User: How does a small helical binder grip a helical surface where greasy side chains lie among polar and charged ones? The target is the folate pathway enzyme 2-amino-4-hydroxy-6-hydroxymethyldihydropteridine diphosphokinase.

Target sequence: MIVYLGVGSNIDADHHINIAKQAIQTYYPSSQFSRTFESEAVGFVGDNFLNLVAEIETSTPLEQLIEDIKHLEDQLGRVRGGEKFSSRTIDIDILLYGDLICEKPIVLPRDEILENAYVLWPLSEMRPLLKVPGSNQTYSQKWQAFNKDSQKIVPLDKNG

Starting minibinder, 70 residues: SLRRRYRARRDELMAELDGYREYMTDDQLELSPIYADMVETSPDLGILKRAVEELEKLLVAVKAAAVAAQ

A model of the two together, with the target as the first chain:
């Protein structure tokens, strides 16, 4: 089963995104990652948001995968071992589980895919020919039609 | 069992890495306990194996950094 995960952070985001990618790759060795995208929270008030989409392959049933992803989030939030609580700095959401359309145990496809540039752009770029479940349109076609002025987002600059 | 062998290897690697903490990057310091926890908690032997392999790679890289600092 091919699964797509939304990964995001706004707390030391470069560092935590890198940690998340390596952990995902260890759990799911066939994983592939989109470019990372940056969204600003009104510039000087908060940290930038970084987002990407991960593609994984798994034979894990959806119900168990939800629990596995929650566990992974907890692992990533426990950057210091002695602490008794998990401070979460990474969000990982299941966006697509193959072409499954369902309302339980979670709503799939995730509504956020078509609503938010920080999901739609990375997914459409990564898999331009992937069709929206239940539709003849591709995510690339959805991105082309997206009102890009409505949301401020840029790919992460690797210039150095 | 294979689980016990992977956990024993994980313990050896973590003990050795502890002696090299000053040569570890922030990423390596955060990743090593995550890999150790994968070995402890995952039901999948493939994940245990890959987590141990990542710890081994991490130790090689850190030892190389320690030699370079000399």
């Amino acid at each position: 089963m091919i699964v797509y995960l939304g990964v995001g952070s706004n707390i030391d985001a470069d560092h935590h995104i890198n940690i998340a990618k390596q952990a995902i790759q260890t759990y799911y060795p066939s994983s592939q990652f989109s470019r990372t995208f940056e969204s600003e929270a009104v510039g000087f008030v908060g940290d930038n948001f970084l987002n990407l989409v991960a593609e994984i392959e798994t034979s894990t049933p959806l119900e168990q995968l939800i629990e596995d992803i929650k566990h992974l989030e907890d692992q990533l939030g426990r950057v210091r071992g002695g602490e008794k609580f998990s401070s979460r700095t990474i969000d990982i959401d299941i966006l697509l589980y193959g072409d499954l359309i369902c309302e339980k145990p979670i709503v799939l496809p995730r509504d956020e895919i078509l609503e938010n540039a920080y999901v739609l752009w990375p997914l459409s770029e990564m898999r331009p020919l992937l069709k929206v479940p239940g539709s003849n349109q591709t995510y690339s076609q959805k991105w082309q039609a997206f009102n890009k002025d409505s949301q401020k987002i840029v790919p992460l600059d690797k210039n150095g | 069992s294979l689980r016990r062998r992977y956990r024993a290897r994980r313990d050896e690697l973590m003990a050795e890495l502890d002696g090299y903490r000053e040569y570890m990057t922030d990423d390596q310091l955060e990743l090593s306990p995550i890999y150790a926890d994968m070995v402890e908690t995952s039901p999948d032997l493939g994940i245990l194996k890959r987590a141990v392999e990542e710890l081994e790679k991490l130790l090689v890289a850190v030892k190389a950094a320690a030699v370079a600092a000399q």

Advisor: It has to cover the nonpolar patches while giving buried polar groups a partner. The binder's second and third helices face a site that includes target His15, Ile19, Thr26 and Tyr27. All structures here are computed, and changes in binding reflect how a prediction model rates each interface, with nothing measured. Each mutant is built on and compared with the best design so far, called the reference.

User: Binder Asp26, in the second helix, only grazes target His15. What does Asp26Lys do?

Advisor: This mutant is predicted to bind far better and becomes the reference. Lys26 forms a salt bridge with target Asp12 and rests against His15. The charge pair need not be the cause, since simply losing aspartate, a short residue and poor helix former, could help.

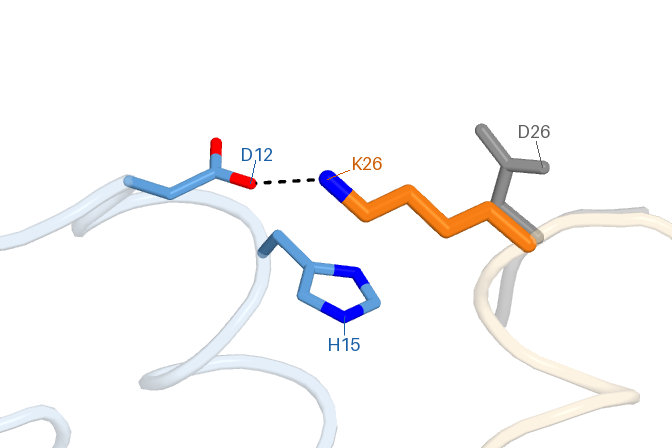
Asp26Lys beside target Asp12 and His15, with the old side chain gray, the new one orange and target residues blue. Only one of the repeated predictions is pictured each time, with dashes for its possible hydrogen bonds; the text goes by what most predictions agree on, which may be fewer bonds.

User: In the third helix, binder Arg50 hydrogen-bonds to the backbone of target Thr26 and Tyr27 and lies against Pro29. What about Arg50Trp?

Advisor: It underperforms badly in silico, and the model cannot place the binder reliably. A rigid indole probably cannot reproduce the hydrogen bonds of arginine's guanidinium group.

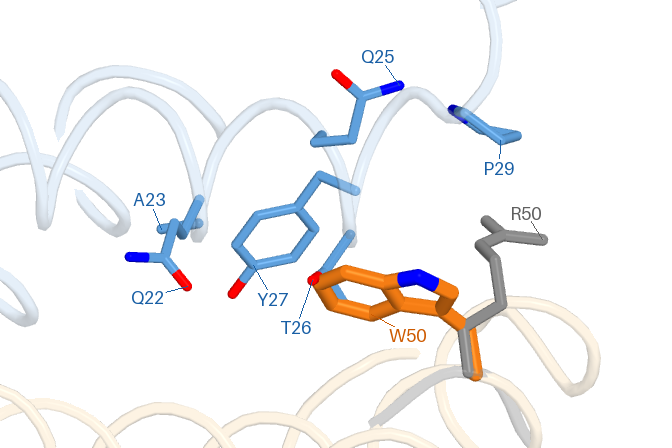
Arg50Trp laid onto the reference pose, with target Gln22, Ala23, Gln25, Thr26, Tyr27 and Pro29.

User: Binder Met38, in the second helix, nestles against target Ala23, Thr26 and Tyr27. How does Met38Ile fare?

Advisor: It is expected to be a much weaker binder. Ile38 keeps only the Tyr27 contact, which suggests that a shorter, branched side chain cannot span this patch, even though it is hydrophobic.

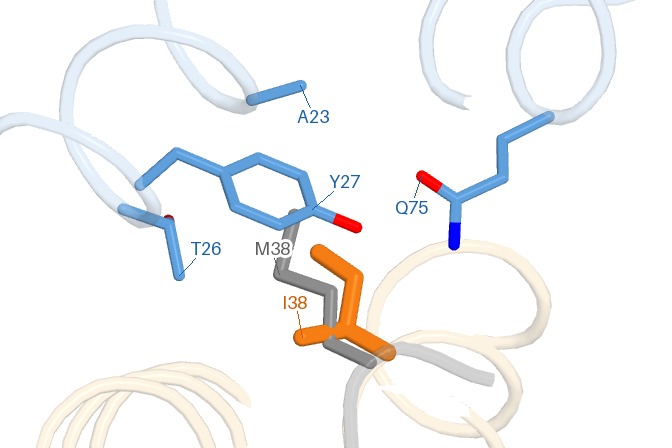
Met38Ile with target Ala23, Thr26, Tyr27 and Gln75.

User: Binder Ile47 meets target Tyr27 from the third helix. What happens with Ile47Val?

Advisor: The edit is predicted to be harmless but brings no gain, so Ile47 stays. Valine still reaches Tyr27, so the extra carbon appears dispensable.

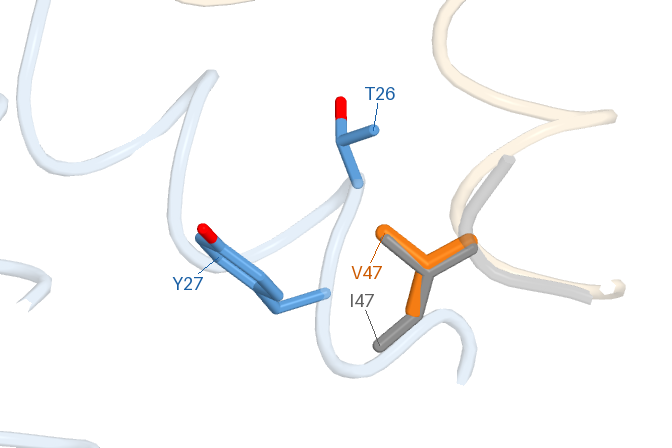
Ile47Val near target Thr26 and Tyr27.

User: What if Lys26Tyr replaces the binder lysine that pairs with target Asp12 and touches His15?

Advisor: Predicted binding is about the same, and the reference keeps lysine. Tyr26 hydrogen-bonds to Asp12 and still touches His15, while binder Glu30 trades its His15 contacts for packing against target Ile19. A positive charge seems unnecessary here.

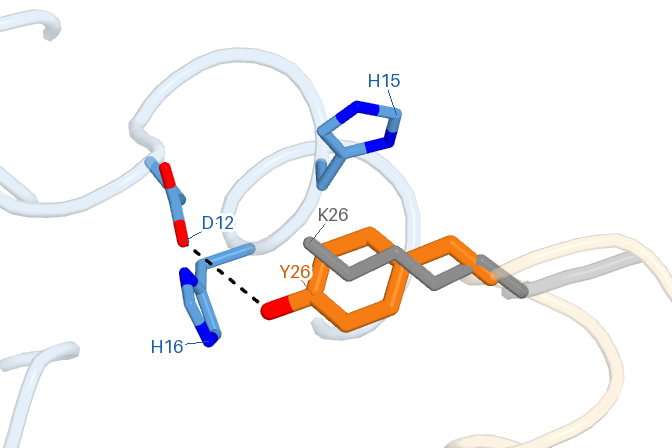
Lys26Tyr with target Asp12, His15 and His16.

User: Binder Glu54, in the third helix, makes only glancing contact with target Thr26. What does Glu54Gln give?

Advisor: It outperforms the reference in silico and is carried forward. Gln54 has the same marginal contact, so the contacts do not explain the gain.

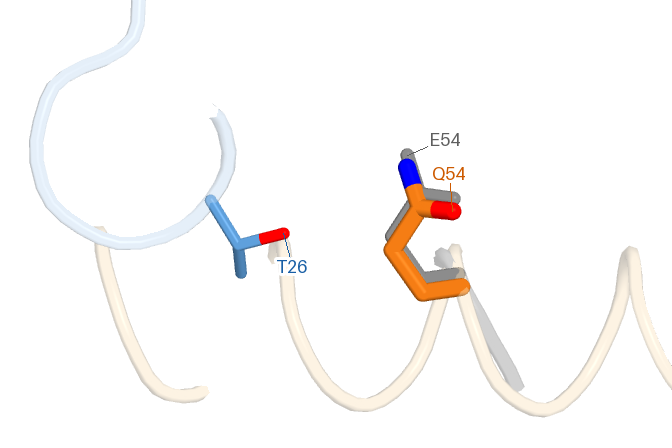
Glu54Gln beside target Thr26.

User: And Met38Val, at the binder methionine spanning target Ala23, Thr26 and Tyr27?

Advisor: By the model, this mutant is far less likely to bind. No dependable arrangement of the complex emerges. Valine is branched like isoleucine and smaller still, so it presumably leaves the patch underfilled.

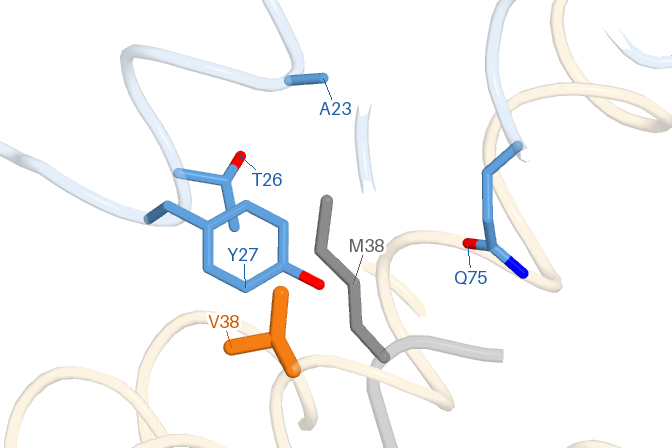
Met38Val with target Ala23, Thr26, Tyr27 and Gln75.

User: Arg50His changes the binder arginine that holds the target backbone at Thr26 and Tyr27. How does it compare?

Advisor: It is predicted to bind much worse. His50 keeps the backbone bond to Thr26 and contacts Thr26 and Pro29, and binder Gln54 also settles against Thr26. The bond to Tyr27 is gone, however, and the added packing apparently cannot compensate.

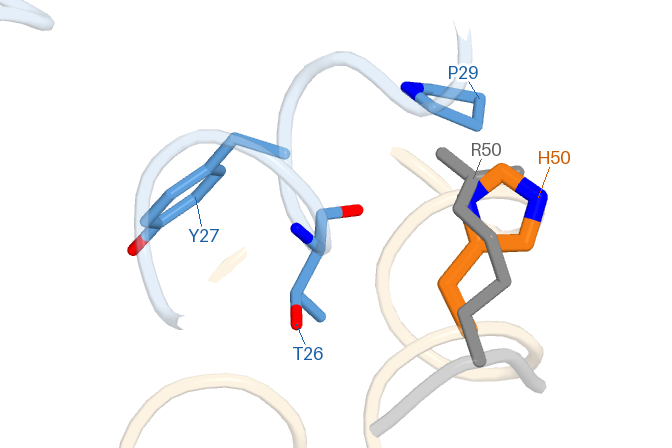
Arg50His with target Thr26, Tyr27 and Pro29.

User: Binder Leu31, in the second helix, sits against target Ile19 and Gln22. What about Leu31Glu?

Advisor: The edit is predicted to be very harmful, and the binder's placement becomes uncertain. The likely cost is stripping water from a carboxylate to set it against nonpolar Ile19.

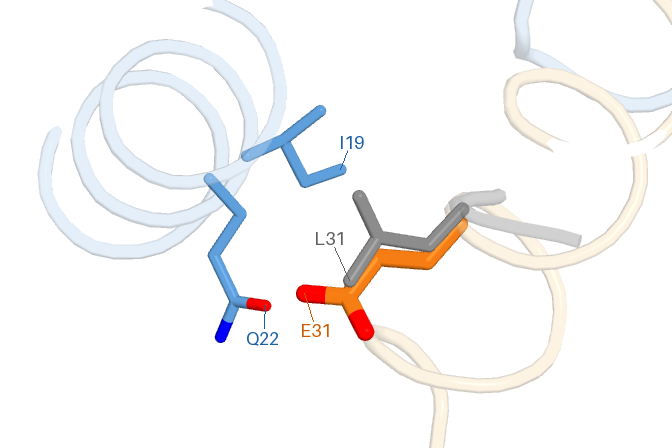
Leu31Glu facing target Ile19 and Gln22.

User: Binder Arg50 touches target Pro29 as well as bonding to the nearby backbone. What does Arg50Leu do?

Advisor: A far weaker binder is expected. Leu50 only skims target Thr26 and Pro29. Its side chain is shorter and donates no hydrogen bonds, which probably accounts for the loss.

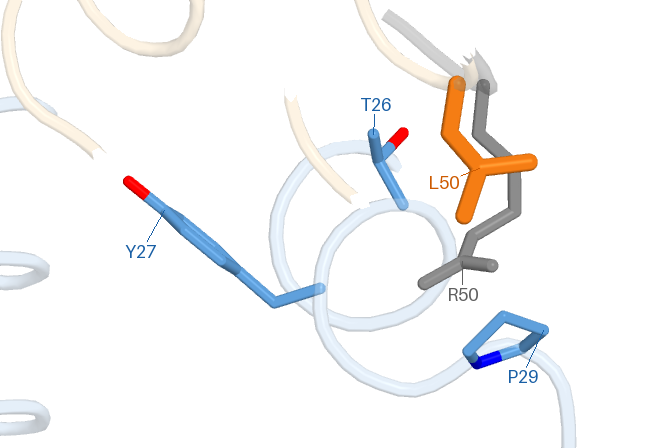
Arg50Leu with target Thr26, Tyr27 and Pro29.

User: And Arg50Val, starting from those same backbone and Pro29 contacts?

Advisor: It also underperforms by a wide margin in silico, with no trustworthy binding geometry. Valine seems to offer neither the reach nor the donors, and the reference keeps Arg50.

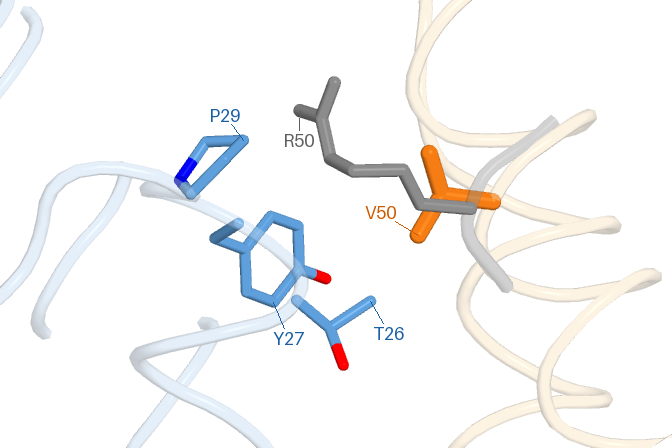
Arg50Val with target Thr26, Tyr27 and Pro29.

User: Binder Glu30, in the second helix, hydrogen-bonds to target His15 and leans against it. How does Glu30Ser fare?

Advisor: This mutant is more likely to bind, by the model, and becomes the reference. Ser30 keeps a hydrogen bond to His15 and touches target Ile19. Elsewhere, binder Ile34 gains contact with target Gln75 and Leu76, and binder Asp37 gains a hydrogen bond to target His71, while binder Asp27 loses its packing against His15. The smaller side chain may let the helix seat more fully along the target.

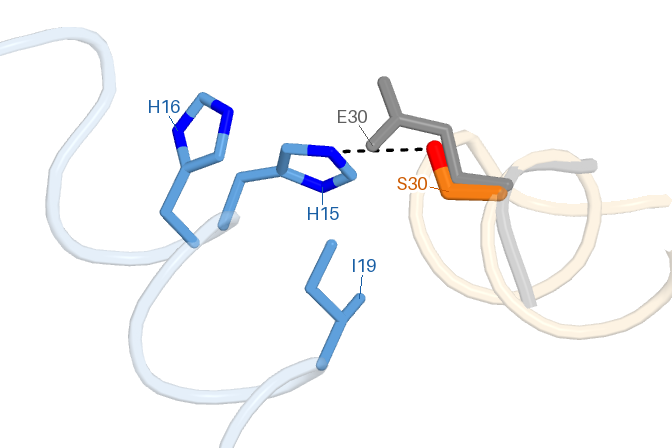
Glu30Ser with target His15, His16 and Ile19.

User: Binder Ala51, in the third helix, just brushes target Thr26. What happens with Ala51Met?

Advisor: It is predicted to bind far worse, and the model finds no convincing way to seat it. There may be no room for a long side chain next to binder Arg50. Light contact does not necessarily mean a cavity to fill.

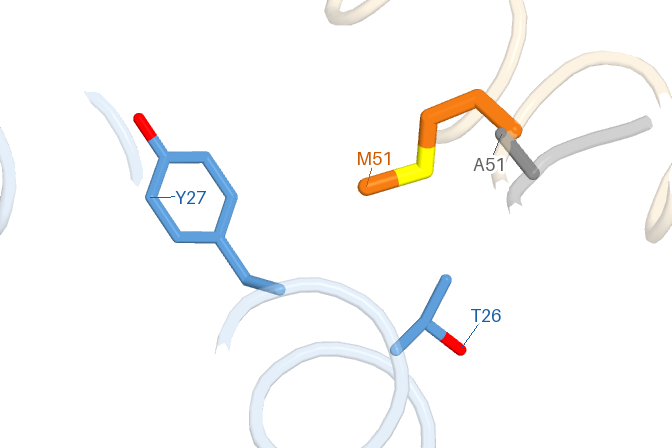
Ala51Met near target Thr26 and Tyr27.

User: What about Met38Ser, where the binder covers target Ala23, Thr26 and Tyr27?

Advisor: The model makes this mutant much less likely to bind. Ser38 contacts only Tyr27, and binder Arg50 loses its bond to that residue's backbone. Methionine's length may both fill the patch and help keep the arginine in position.

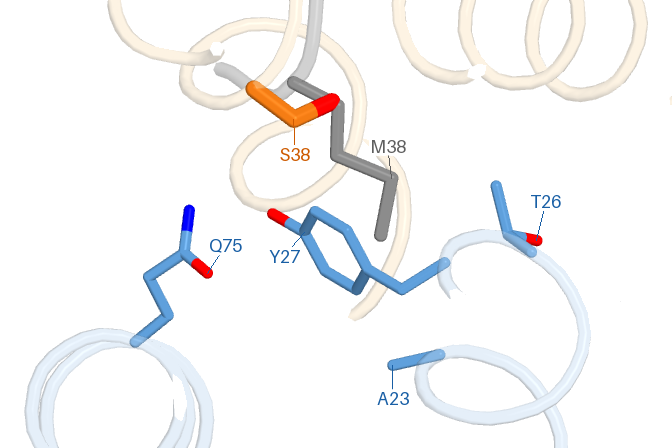
Met38Ser with target Ala23, Thr26, Tyr27 and Gln75.

User: Lys26Glu reverses the charge of the binder residue that bridges to target Asp12 and touches His15. What follows?

Advisor: It performs about equally in silico, so Lys26 stays. Glu26 keeps the His15 contact despite bringing a like charge close to Asp12. This suggests that charge is not the main source of the predicted gain from Asp26Lys.

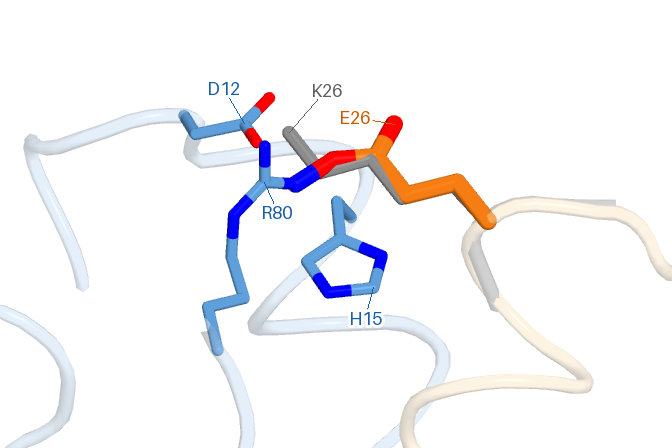
Lys26Glu with target Asp12, His15 and Arg80.

User: And Lys26Leu, at that same lysine beside target Asp12 and His15?

Advisor: This edit is predicted to be harmless, with no gain to change the reference. Leu26 gives up the salt bridge but still lies against His15. Lysine, tyrosine, glutamate and leucine all make that contact more fully than aspartate, which may be what matters.

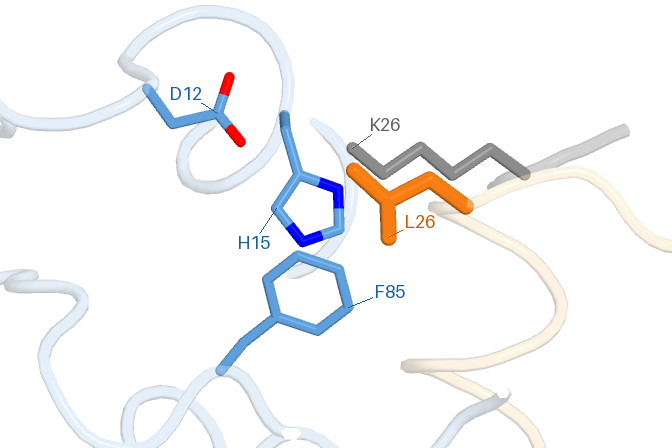
Lys26Leu with target Asp12, His15 and Phe85.

User: What does Ile47Ala do, given that binder Ile47 rests on target Tyr27?

Advisor: The mutant is expected to be a much weaker binder. Ala47 loses Tyr27 and scarcely reaches target Thr26. Since valine is tolerated, the position seems to need enough nonpolar bulk to meet the ring.

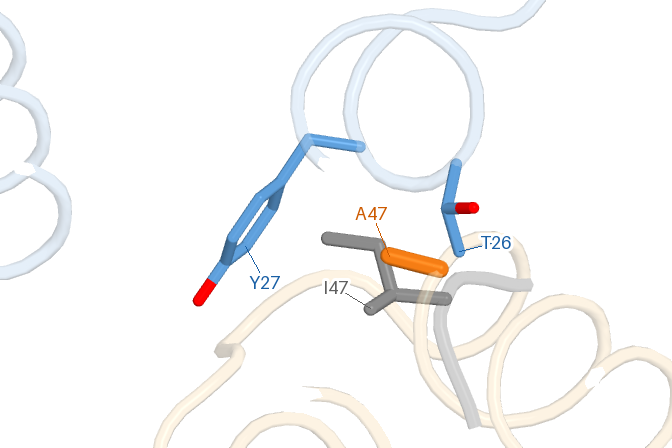
Ile47Ala near target Thr26 and Tyr27.

User: Which design ranks best overall?

Advisor: The one carrying Asp26Lys + Glu30Ser + Glu54Gln. It is predicted to bind far better than the start, with a confidently modelled interface.

Its sequence: SLRRRYRARRDELMAELDGYREYMTKDQLSLSPIYADMVETSPDLGILKRAVEQLEKLLVAVKAAAVAAQ

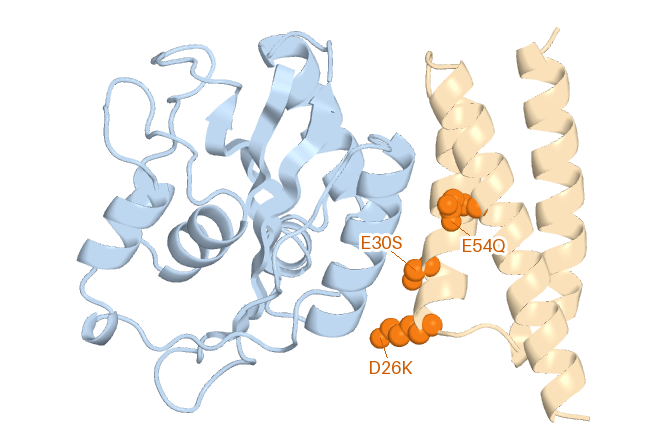
The whole final complex, with the target pale blue, the binder pale orange and the side chains from Asp26Lys + Glu30Ser + Glu54Gln as orange spheres.

User: So what does this target want from a binder?

Advisor: The predictions favor a nonpolar core with hydrogen bonds around it. On the binder, that means leucine at 31 against target Ile19, long, unbranched methionine at 38 across target Ala23, Thr26 and Tyr27, and isoleucine or valine at 47 against Tyr27. Arginine at 50 holds the target backbone, and none of the replacements tried comes close.

Toward the edges, they favor serine over glutamate at binder position 30 and glutamine over glutamate at 54. Position 26 accepts varied side chains that reach target His15, whatever their charge. Binder Asp27, Ile34, Tyr35 and Asp37 also make contacts, though no mutant tests them.

The changes to avoid, by the model, are aspartate at 26, a negative charge at 31, shorter or branched residues at 38, alanine at 47, loss of the arginine at 50 and methionine's bulk at 51.